Binder mutations at the surface of a Ceratobasidium glutathione peroxidase

The target was a protein from the fungus Ceratobasidium, annotated as a glutathione peroxidase. Its site combined loops and short stretches of helix, with exposed tyrosines, a proline and charged side chains. All structures and binding effects described here were computed, and none was measured in a laboratory.

Target sequence: MILRPALISTALRARPLRSTTSSFILSSFATSSSGPTEYQKRQMGAKETVEAAIAGHKVVVFSKSYCPYCKAAKARIGELDVADVDIYELDEREDGAEIQAYLLDKTKQRTVPNIFISQTHIGGSDDLQAALRKGTVQELLAK

Starting binder sequence: QEELFNRLLDRLIERLKRSGLKSREERRLESMLEDMKEMYGDRELVIKIAEELAREVPGDEIIERALEILRQ

The two are predicted to dock like this:
């Protein structure tokens, strides 16, 4: 069996790259000396999560798993036979409160369900029902 | 009766906050309790949430008292 090479003591690991690091690394690190607080990171993350969901999916439902209005909205959306539906259960996520706060700031709607179709804010369960009766949802889905 | 209901839910919320580490289930329960306070005027909604809460924490005397208030 081949013996393990204990040759790690060679000076080749002695940083032959030191001559290239002296000036550029110092100026790069000086620009990133402070980061956001844990609160600010979660708020930025919530915005990114919401905007990515809305941009990336045909139907997005921000929901709470126990909410009867959310259950009703999800059932009605299931009847539409749309494949691209993304559902966010805010009561089951660590960032759920931050997402809900961002949605309030974005849409002026505090409540769940909070529904988007083709990047258009539909609203809650009653708004979804009204949009379905008017044919608005089907128009948005055809885009 | 809303004042009594709110005091009962505040005690449940305080109990959850003193438990220390939040889990997915604790976050869900806290969300349920806060929604029940906020939505007290929608009695049918709040009864449905409270009934689900009672199934998740069976035998809790405070939850049972809260349901009694809602059903009056």
């Amino acid at each position: 069996m081949i013996l393990r090479p204990a040759l790690i003591s060679t000076a080749l690991r002695a940083r032959p790259l030191r001559s290239t690091t002296s000036s550029f690394i110092l100026s790069s690190f000086a620009t990133s000396s402070s980061g956001p607080t844990e609160y600010q990171k979660r708020q930025m993350g919530a915005k990114e999560t919401v905007e990515a969901a809305i941009a990336g999916h045909k139907v997005v439902v921000f929901s709470k798993s126990y909410c009867p209005y959310c259950k009703a909205a999800k059932a009605r959306i299931g009847e539409l036979d749309v494949a691209d539906v993304d559902i966010y259960e805010l009561d089951e996520r660590e960032d759920g409160a931050e997402i809900q706060a961002y949605l309030l700031d974005k849409t002026k709607q505090r409540t769940v369900p909070n529904i988007f179709i083709s990047q258009t804010h539909i609203g809650g369960s009653d708004d979804l029902q009204a949009a379905l009766r008017k044919g608005t949802v089907q128009e948005l889905l055809a885009k | 009766q809303e004042e009594l209901f709110n005091r009962l839910l505040d005690r449940l919320i305080e109990r959850l906050k003193r438990s220390g580490l939040k889990s997915r289930e604790e976050r869900r329960l806290e969300s349920m309790l806060e929604d029940m306070k906020e939505m007290y005027g929608d009695r049918e909604l709040v009864i449905k949430i409270a009934e689900e809460l009672a199934r998740e924490v069976p035998g809790d005397e405070i939850i049972e008292r809260a349901l009694e208030i809602l059903r009056q």

The binder, a 72-residue helical miniprotein, met the site with its second and third helices and the loop between them. Each variant was compared with the parent sequence, the best design up to that point, which at first was the starting binder. All mutations were in the binder.

R28L/S31G was probably a far worse binder. In the parent, Arg28 hydrogen-bonded to the target's Ser65, and Ser31 to its Lys64 and Tyr66. Neither new side chain can form such bonds, and glycine may also have loosened the second helix. The variant could not be placed reliably on the target.

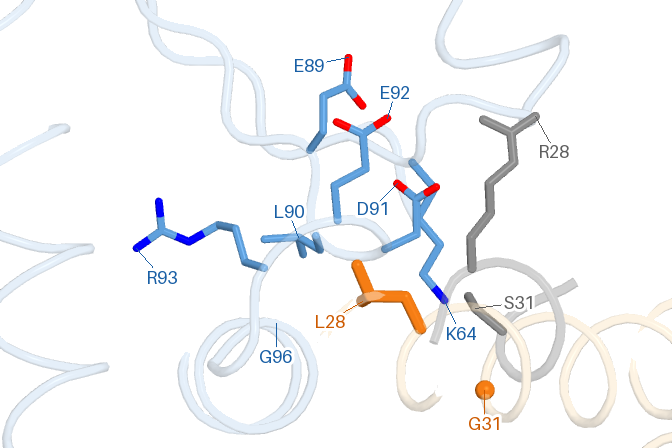
R28L/S31G overlaid on the parent pose near target Lys64 and Asp91, with old side chains gray, new ones orange and target residues blue. The close-ups each come from a single predicted structure, whose polar contacts are dashed; a bond that most other predictions lack is treated as absent in the text.

For the R28S/M32L/E52F variant, predicted binding was much weaker. Serine offered less reach than Arg28 toward the target's Ser65. Met32 and Glu52 had both rested against the target's Tyr66, and phenylalanine could not keep the Glu52 salt bridge to its Lys71. No dependable pose emerged to separate these effects.

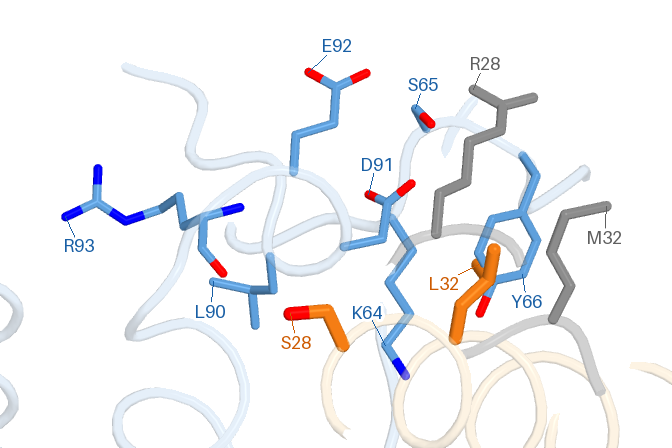
R28S/M32L overlaid on the parent pose near target Lys64, Ser65 and Tyr66.

With E38I/I49L in place, the model bound the target far less well. Glu38 had paired with the target's Arg110, while Ile49 lay against its Tyr66. Leucine has isoleucine's volume but branches differently, which might have disturbed that fit, although the variant's own contacts remained uncertain.

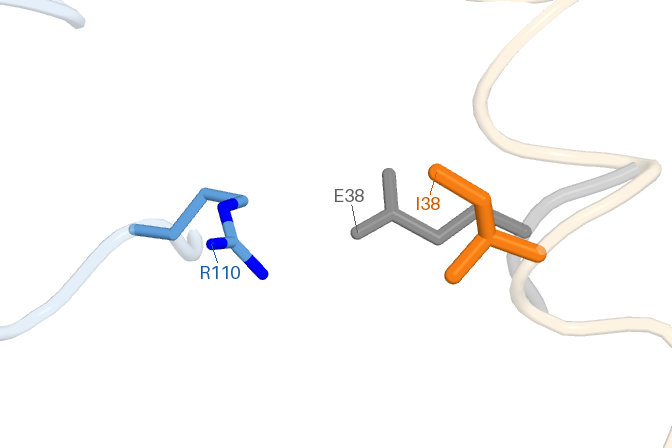
E38I overlaid on the parent pose beside target Arg110.

Due to R24K/M32F, the predicted interaction was severely undermined. Lysine kept the charge of Arg24, which had touched the target's Glu92. Phenylalanine replaced flexible Met32 with a rigid ring, possibly crowding the target's Tyr66, but there was no reliable pose in which to check.

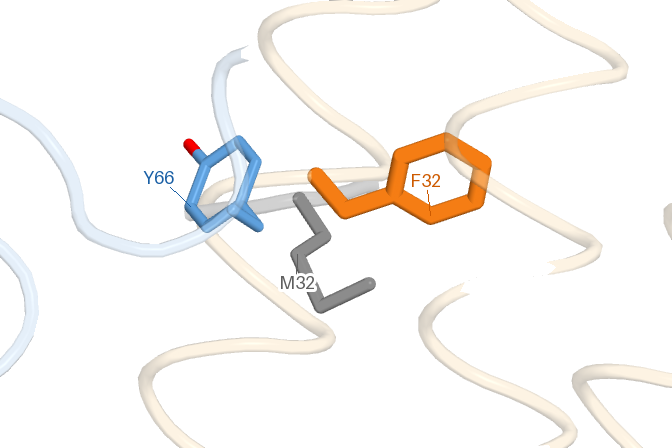
M32F overlaid on the parent pose beside target Tyr66.

The modeling suggested that S23D/E30Y/L45E greatly loosened binding. Ser23 and Glu30 had no consistent target contact, whereas Leu45 sat against the target's Pro68 and Tyr69. A charge would plausibly suit those rings poorly. The binding arrangement was unresolved.

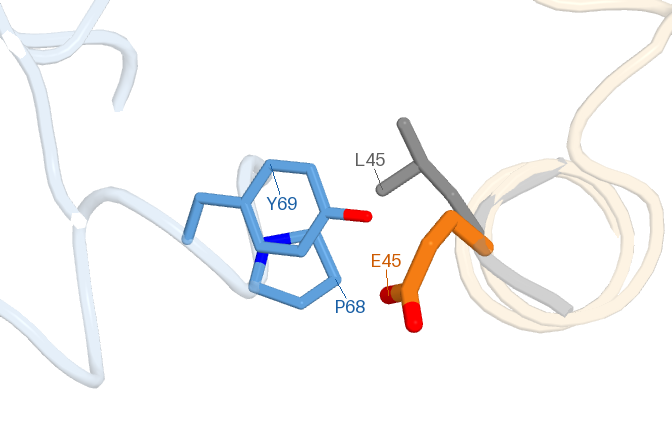
L45E overlaid on the parent pose near target Pro68 and Tyr69.

When E26F/L45V/E52S was made, binding was likely to be poorer. Glu26 had no steady partner. Valine shortened the side chain facing the target's Pro68 and Tyr69, and serine removed the charge facing its Lys71. With the pose in doubt, no single mutation could be blamed.

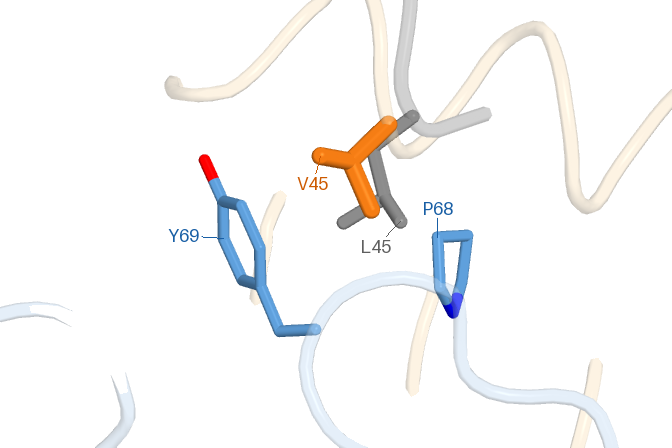
L45V with target Pro68 and Tyr69.

M32G/L45Y was probably a much weaker binder. Glycine removed the side chain that had covered part of the target's Tyr66, and tyrosine may have been too bulky beside its Pro68 and Tyr69. Neither idea could be checked against a trustworthy complex.

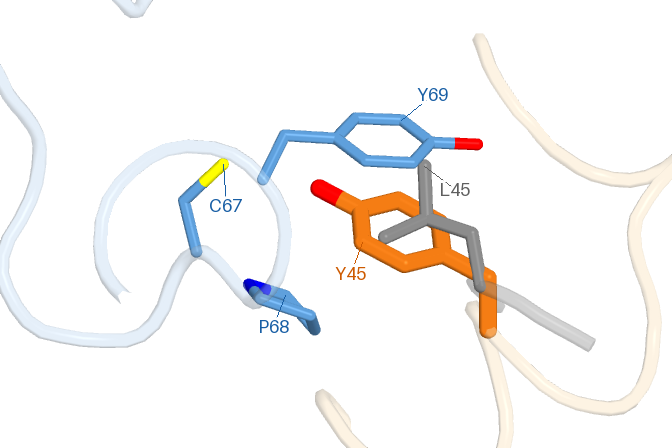
L45Y with target Cys67, Pro68 and Tyr69.

For R24K/E38N/E52F, the computed interface was far poorer. The variant changed the side chain touching the target's Glu92 and removed the acids paired with its Arg110 and Lys71. Its position on the target was uncertain, leaving the cause open.

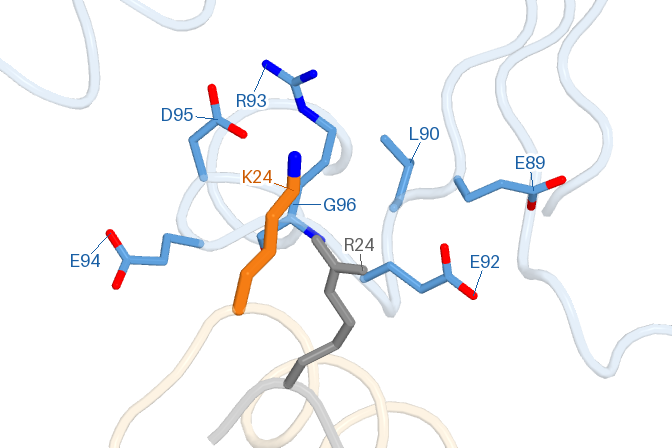
R24K overlaid on the parent pose near target Glu92, Arg93 and Glu94.

With R28Q/D35E/D42I in place, the binder plausibly bound much more weakly, and it had no well-defined pose. Arg28 had hydrogen-bonded to the target's Ser65, Asp35 to its Tyr66 and Asp42 to its Tyr69, with Asp35 also pairing with its Lys64. Glutamine and glutamate changed the reach of the first two, while isoleucine could not make the third bond.

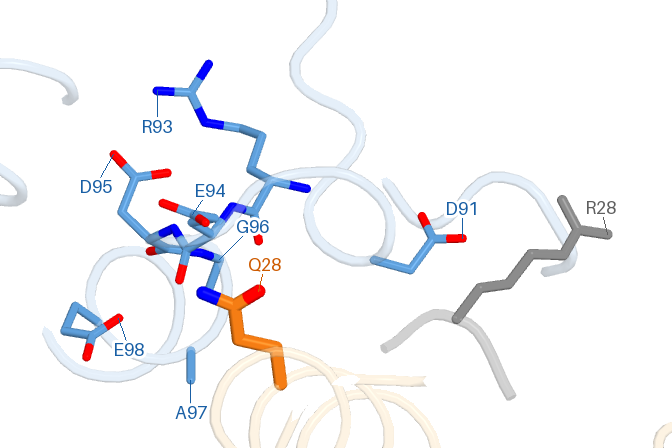
R28Q overlaid on the parent pose near target Asp91, Arg93 and Glu94.

Due to E38N/I49Q/E52G, the modeled interaction was badly weakened. Both acids facing the target's Arg110 and Lys71 were gone. Polar glutamine and a glycine within the third helix probably also gave the target's Tyr66 a poorer surface to rest on, though no credible pose showed this.

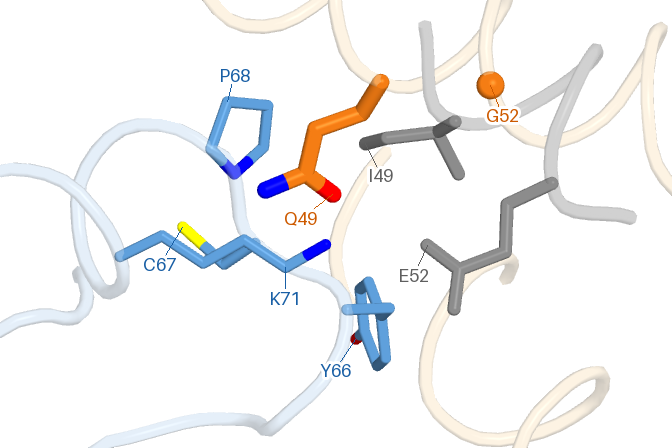
I49Q/E52G with target Tyr66, Pro68 and Lys71.

The calculations suggested that M32P/E38R/E52N sharply loosened binding. Proline, which disrupts helices, replaced a contact with the target's Tyr66. Arg38 put like charge opposite the target's Arg110, and Asn52 offered its Lys71 no charge. Any of these could have contributed, and the complex was poorly determined.

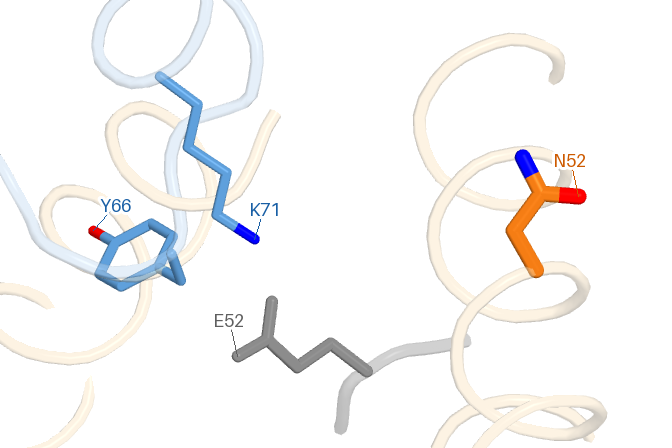
E52N overlaid on the parent pose near target Tyr66 and Lys71.

When R24N/E38V/E52D was introduced, binding was expected to be far poorer. The side chains facing the target's Glu92, Arg110 and Lys71 all became shorter, and only Asp52 kept its charge. Without a reliable pose, the loss could not be traced to any one contact.

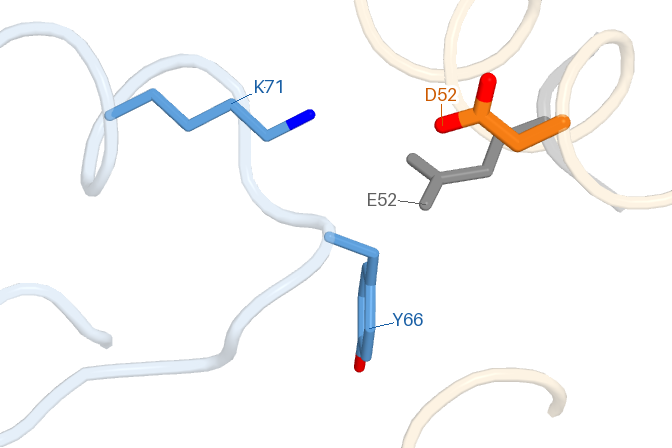
E52D overlaid on the parent pose near target Tyr66 and Lys71.

R24Q/D35R/I49S was probably a far worse binder, with no convincing placement. Glutamine removed a positive charge near the target's Glu92, and arginine set one against its Lys64. The parent's Asp35 and Ile49 had both touched the target's Tyr66, so their replacement likely disturbed that ring's surroundings.

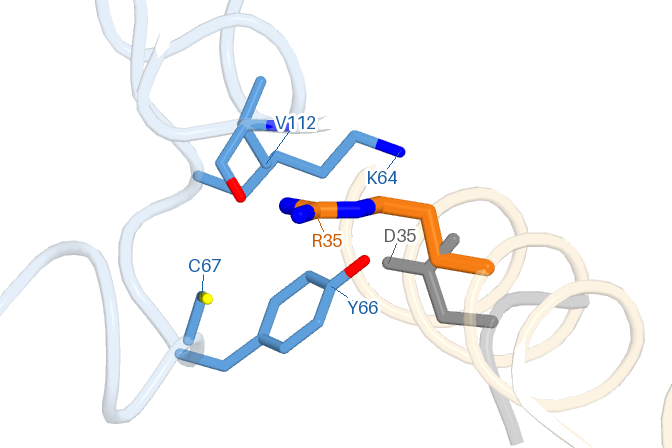
D35R overlaid on the parent pose near target Lys64 and Tyr66.

For the R27Q/D35F/E52Y variant, predicted binding fell steeply. Arg27 had leaned on the target's Glu94. Two large rings replaced acids beside the target's Tyr66, possibly crowding it, and Phe35 could not hydrogen-bond to it. The resulting pose was too uncertain to interpret.

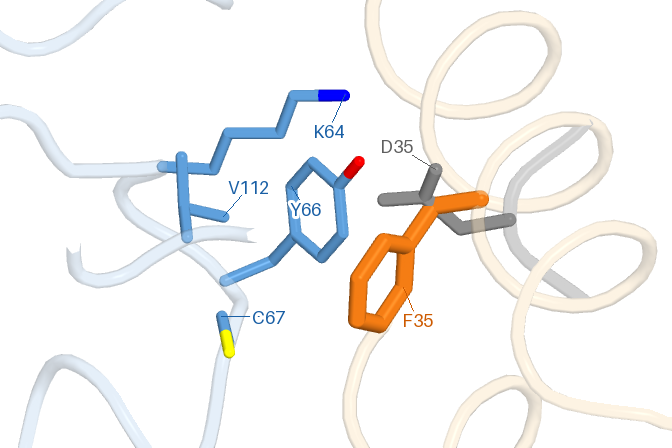
D35F overlaid on the parent pose near target Lys64 and Tyr66.

With E38P/E52D in place, the binder was predicted to hold the target far less well. Proline removed the partner of the target's Arg110 and may have distorted the second helix, while aspartate had less reach toward its Tyr66 and Lys71. No dependable complex distinguished the two effects.

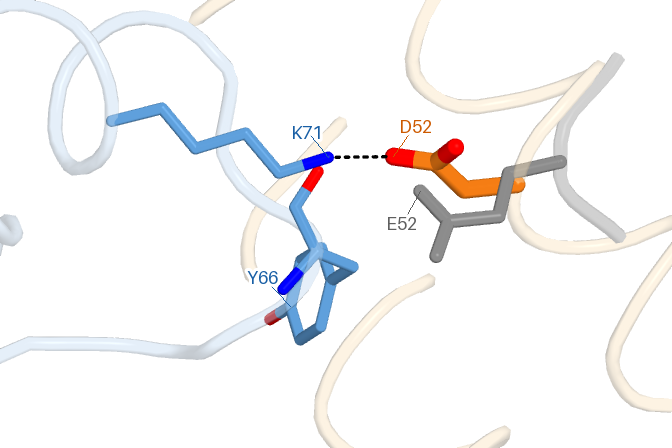
E52D with target Tyr66 and Lys71.

Due to R27F/L45M, the predicted interaction was reinforced, and this variant became the parent sequence. Where Arg27 had touched the target's Glu94, Phe27 settled against its Lys64, Leu90, Asp91, Gly96, Ala97 and Gln100. The ring probably suited the nonpolar side chains and exposed backbone there, although it was never tested apart from L45M. Met45 kept leucine's contacts with the target's Pro68 and Tyr69.

The binder also shifted, bringing Arg24 against the target's Arg93 and into a salt bridge with its Glu94. Ser31 lost a hydrogen bond to the target's Tyr66, and Asp35 and Glu52 lost their salt bridges to its Lys64 and Lys71, so those bonds appeared dispensable in the new pose.

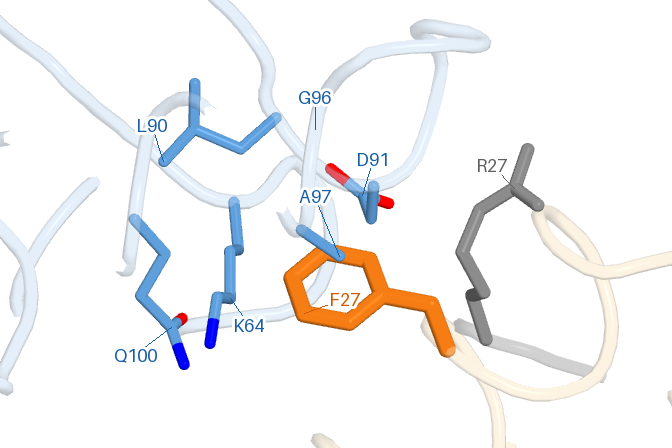
R27F with the old binder overlaid on the new pose, among target Lys64, Leu90, Asp91, Gly96, Ala97 and Gln100.

The modeled complex suggested that E38L/K48Q/L53F tightened binding, and all three mutations were carried into the parent sequence. Leu38 gave up the salt bridge to the target's Arg110 and only grazed its Thr111. Gln48 brushed the target's Pro68, on which lysine had packed, and position 53 had no steady target contact before or after. The pose shifted, and Glu52 eased away from the target's Tyr66. These contacts did not explain the gain, but they argued against the Arg110 bridge being essential.

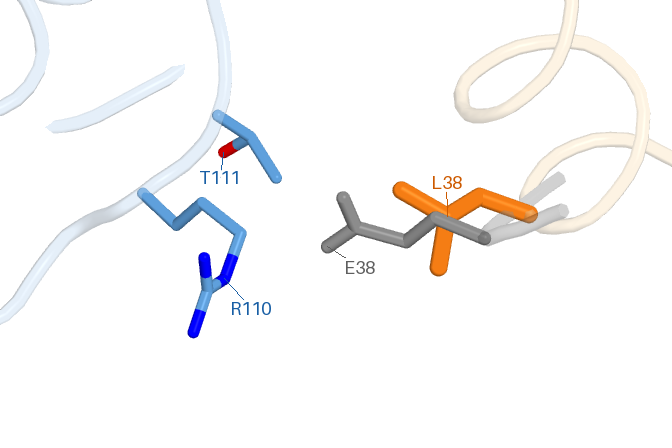
E38L with target Arg110 and Thr111.

When E26F/E52S was applied to this parent, binding was likely to be far poorer. Position 26 made no lasting target contact in either form, and Ser52 lost glutamate's faint touch on the target's Tyr66. The binder adopted a different pose, which so small a local change did not readily explain.

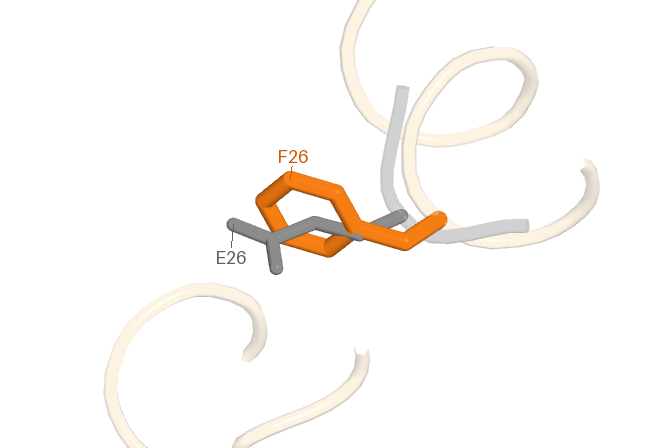
E26F with the old binder overlaid on the new pose and no target residue near enough to draw.

L21I/R24M/D42E was probably a much worse binder. Ile21 lost leucine's light contact with the target's Ala14 and Arg15. Met24 still lay along the target's Glu92, Arg93 and Glu94 but could not form the salt bridge. Glu42 kept the hydrogen bond to the target's Tyr69 and added packing. As the pose shifted, Ser31 and Asp35 regained their bonds to the target's Tyr66 and Lys64, and Leu38 met its Arg110. Phe27, however, lost the target's Leu90, Asp91 and Gly96. That loss and the missing Arg24 bridge plausibly outweighed the gains.

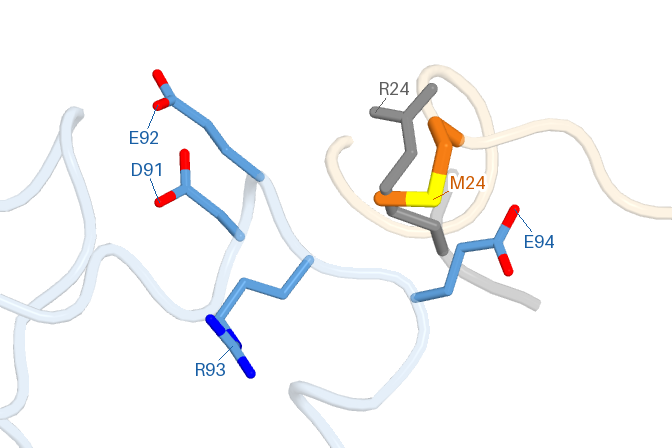
R24M with target Asp91, Glu92, Arg93 and Glu94.

The best design overall was R27F/E38L/L45M/K48Q/L53F. It was predicted to bind far better than the starting binder, and its interface was modeled with confidence.

Final binder sequence: QEELFNRLLDRLIERLKRSGLKSREEFRLESMLEDMKLMYGDREMVIQIAEEFAREVPGDEIIERALEILRQ

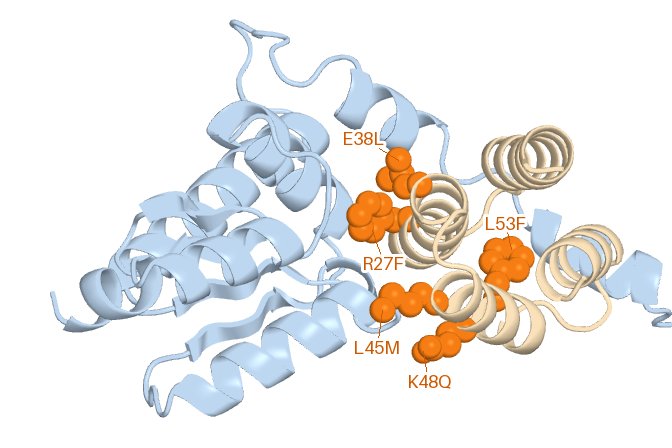
The final complex, with the target pale blue, the binder pale orange and side chains that differ from the start as orange spheres.

The predictions favored a binder that covered two neighboring patches. At the first, an aromatic ring at binder position 27 lay against the target's Leu90, Gly96, Ala97 and their neighbors. Long, positive side chains flanked it, with Arg24 pairing with the target's Glu94, and Arg28 pairing with its Asp91 and hydrogen-bonding to its Ser65.

At the second, the target's Tyr66, Pro68 and Tyr69 were best served by nonpolar side chains of moderate size: binder Met32, Met39, Met45 and Ile49. Short polar residues supplied hydrogen bonds, from Ser31 to the target's Lys64, Asp35 to its Tyr66 and Asp42 to its Tyr69. Away from both patches, Ser19 made a backbone hydrogen bond with the target's Arg15.

The predictions disfavored glycine or proline in the contacting helices, and rings at binder positions 32, 35 and 45. Every variant that replaced Arg24, Arg28 or Glu52 also fared worse, although Glu52 ended with little target contact. Because mutations always came in groups, these preferences remained inferences. The modeled interface could spare salt bridges to the target's Lys64, Lys71 and Arg110, and it favored keeping Phe27 seated with both arginines beside it.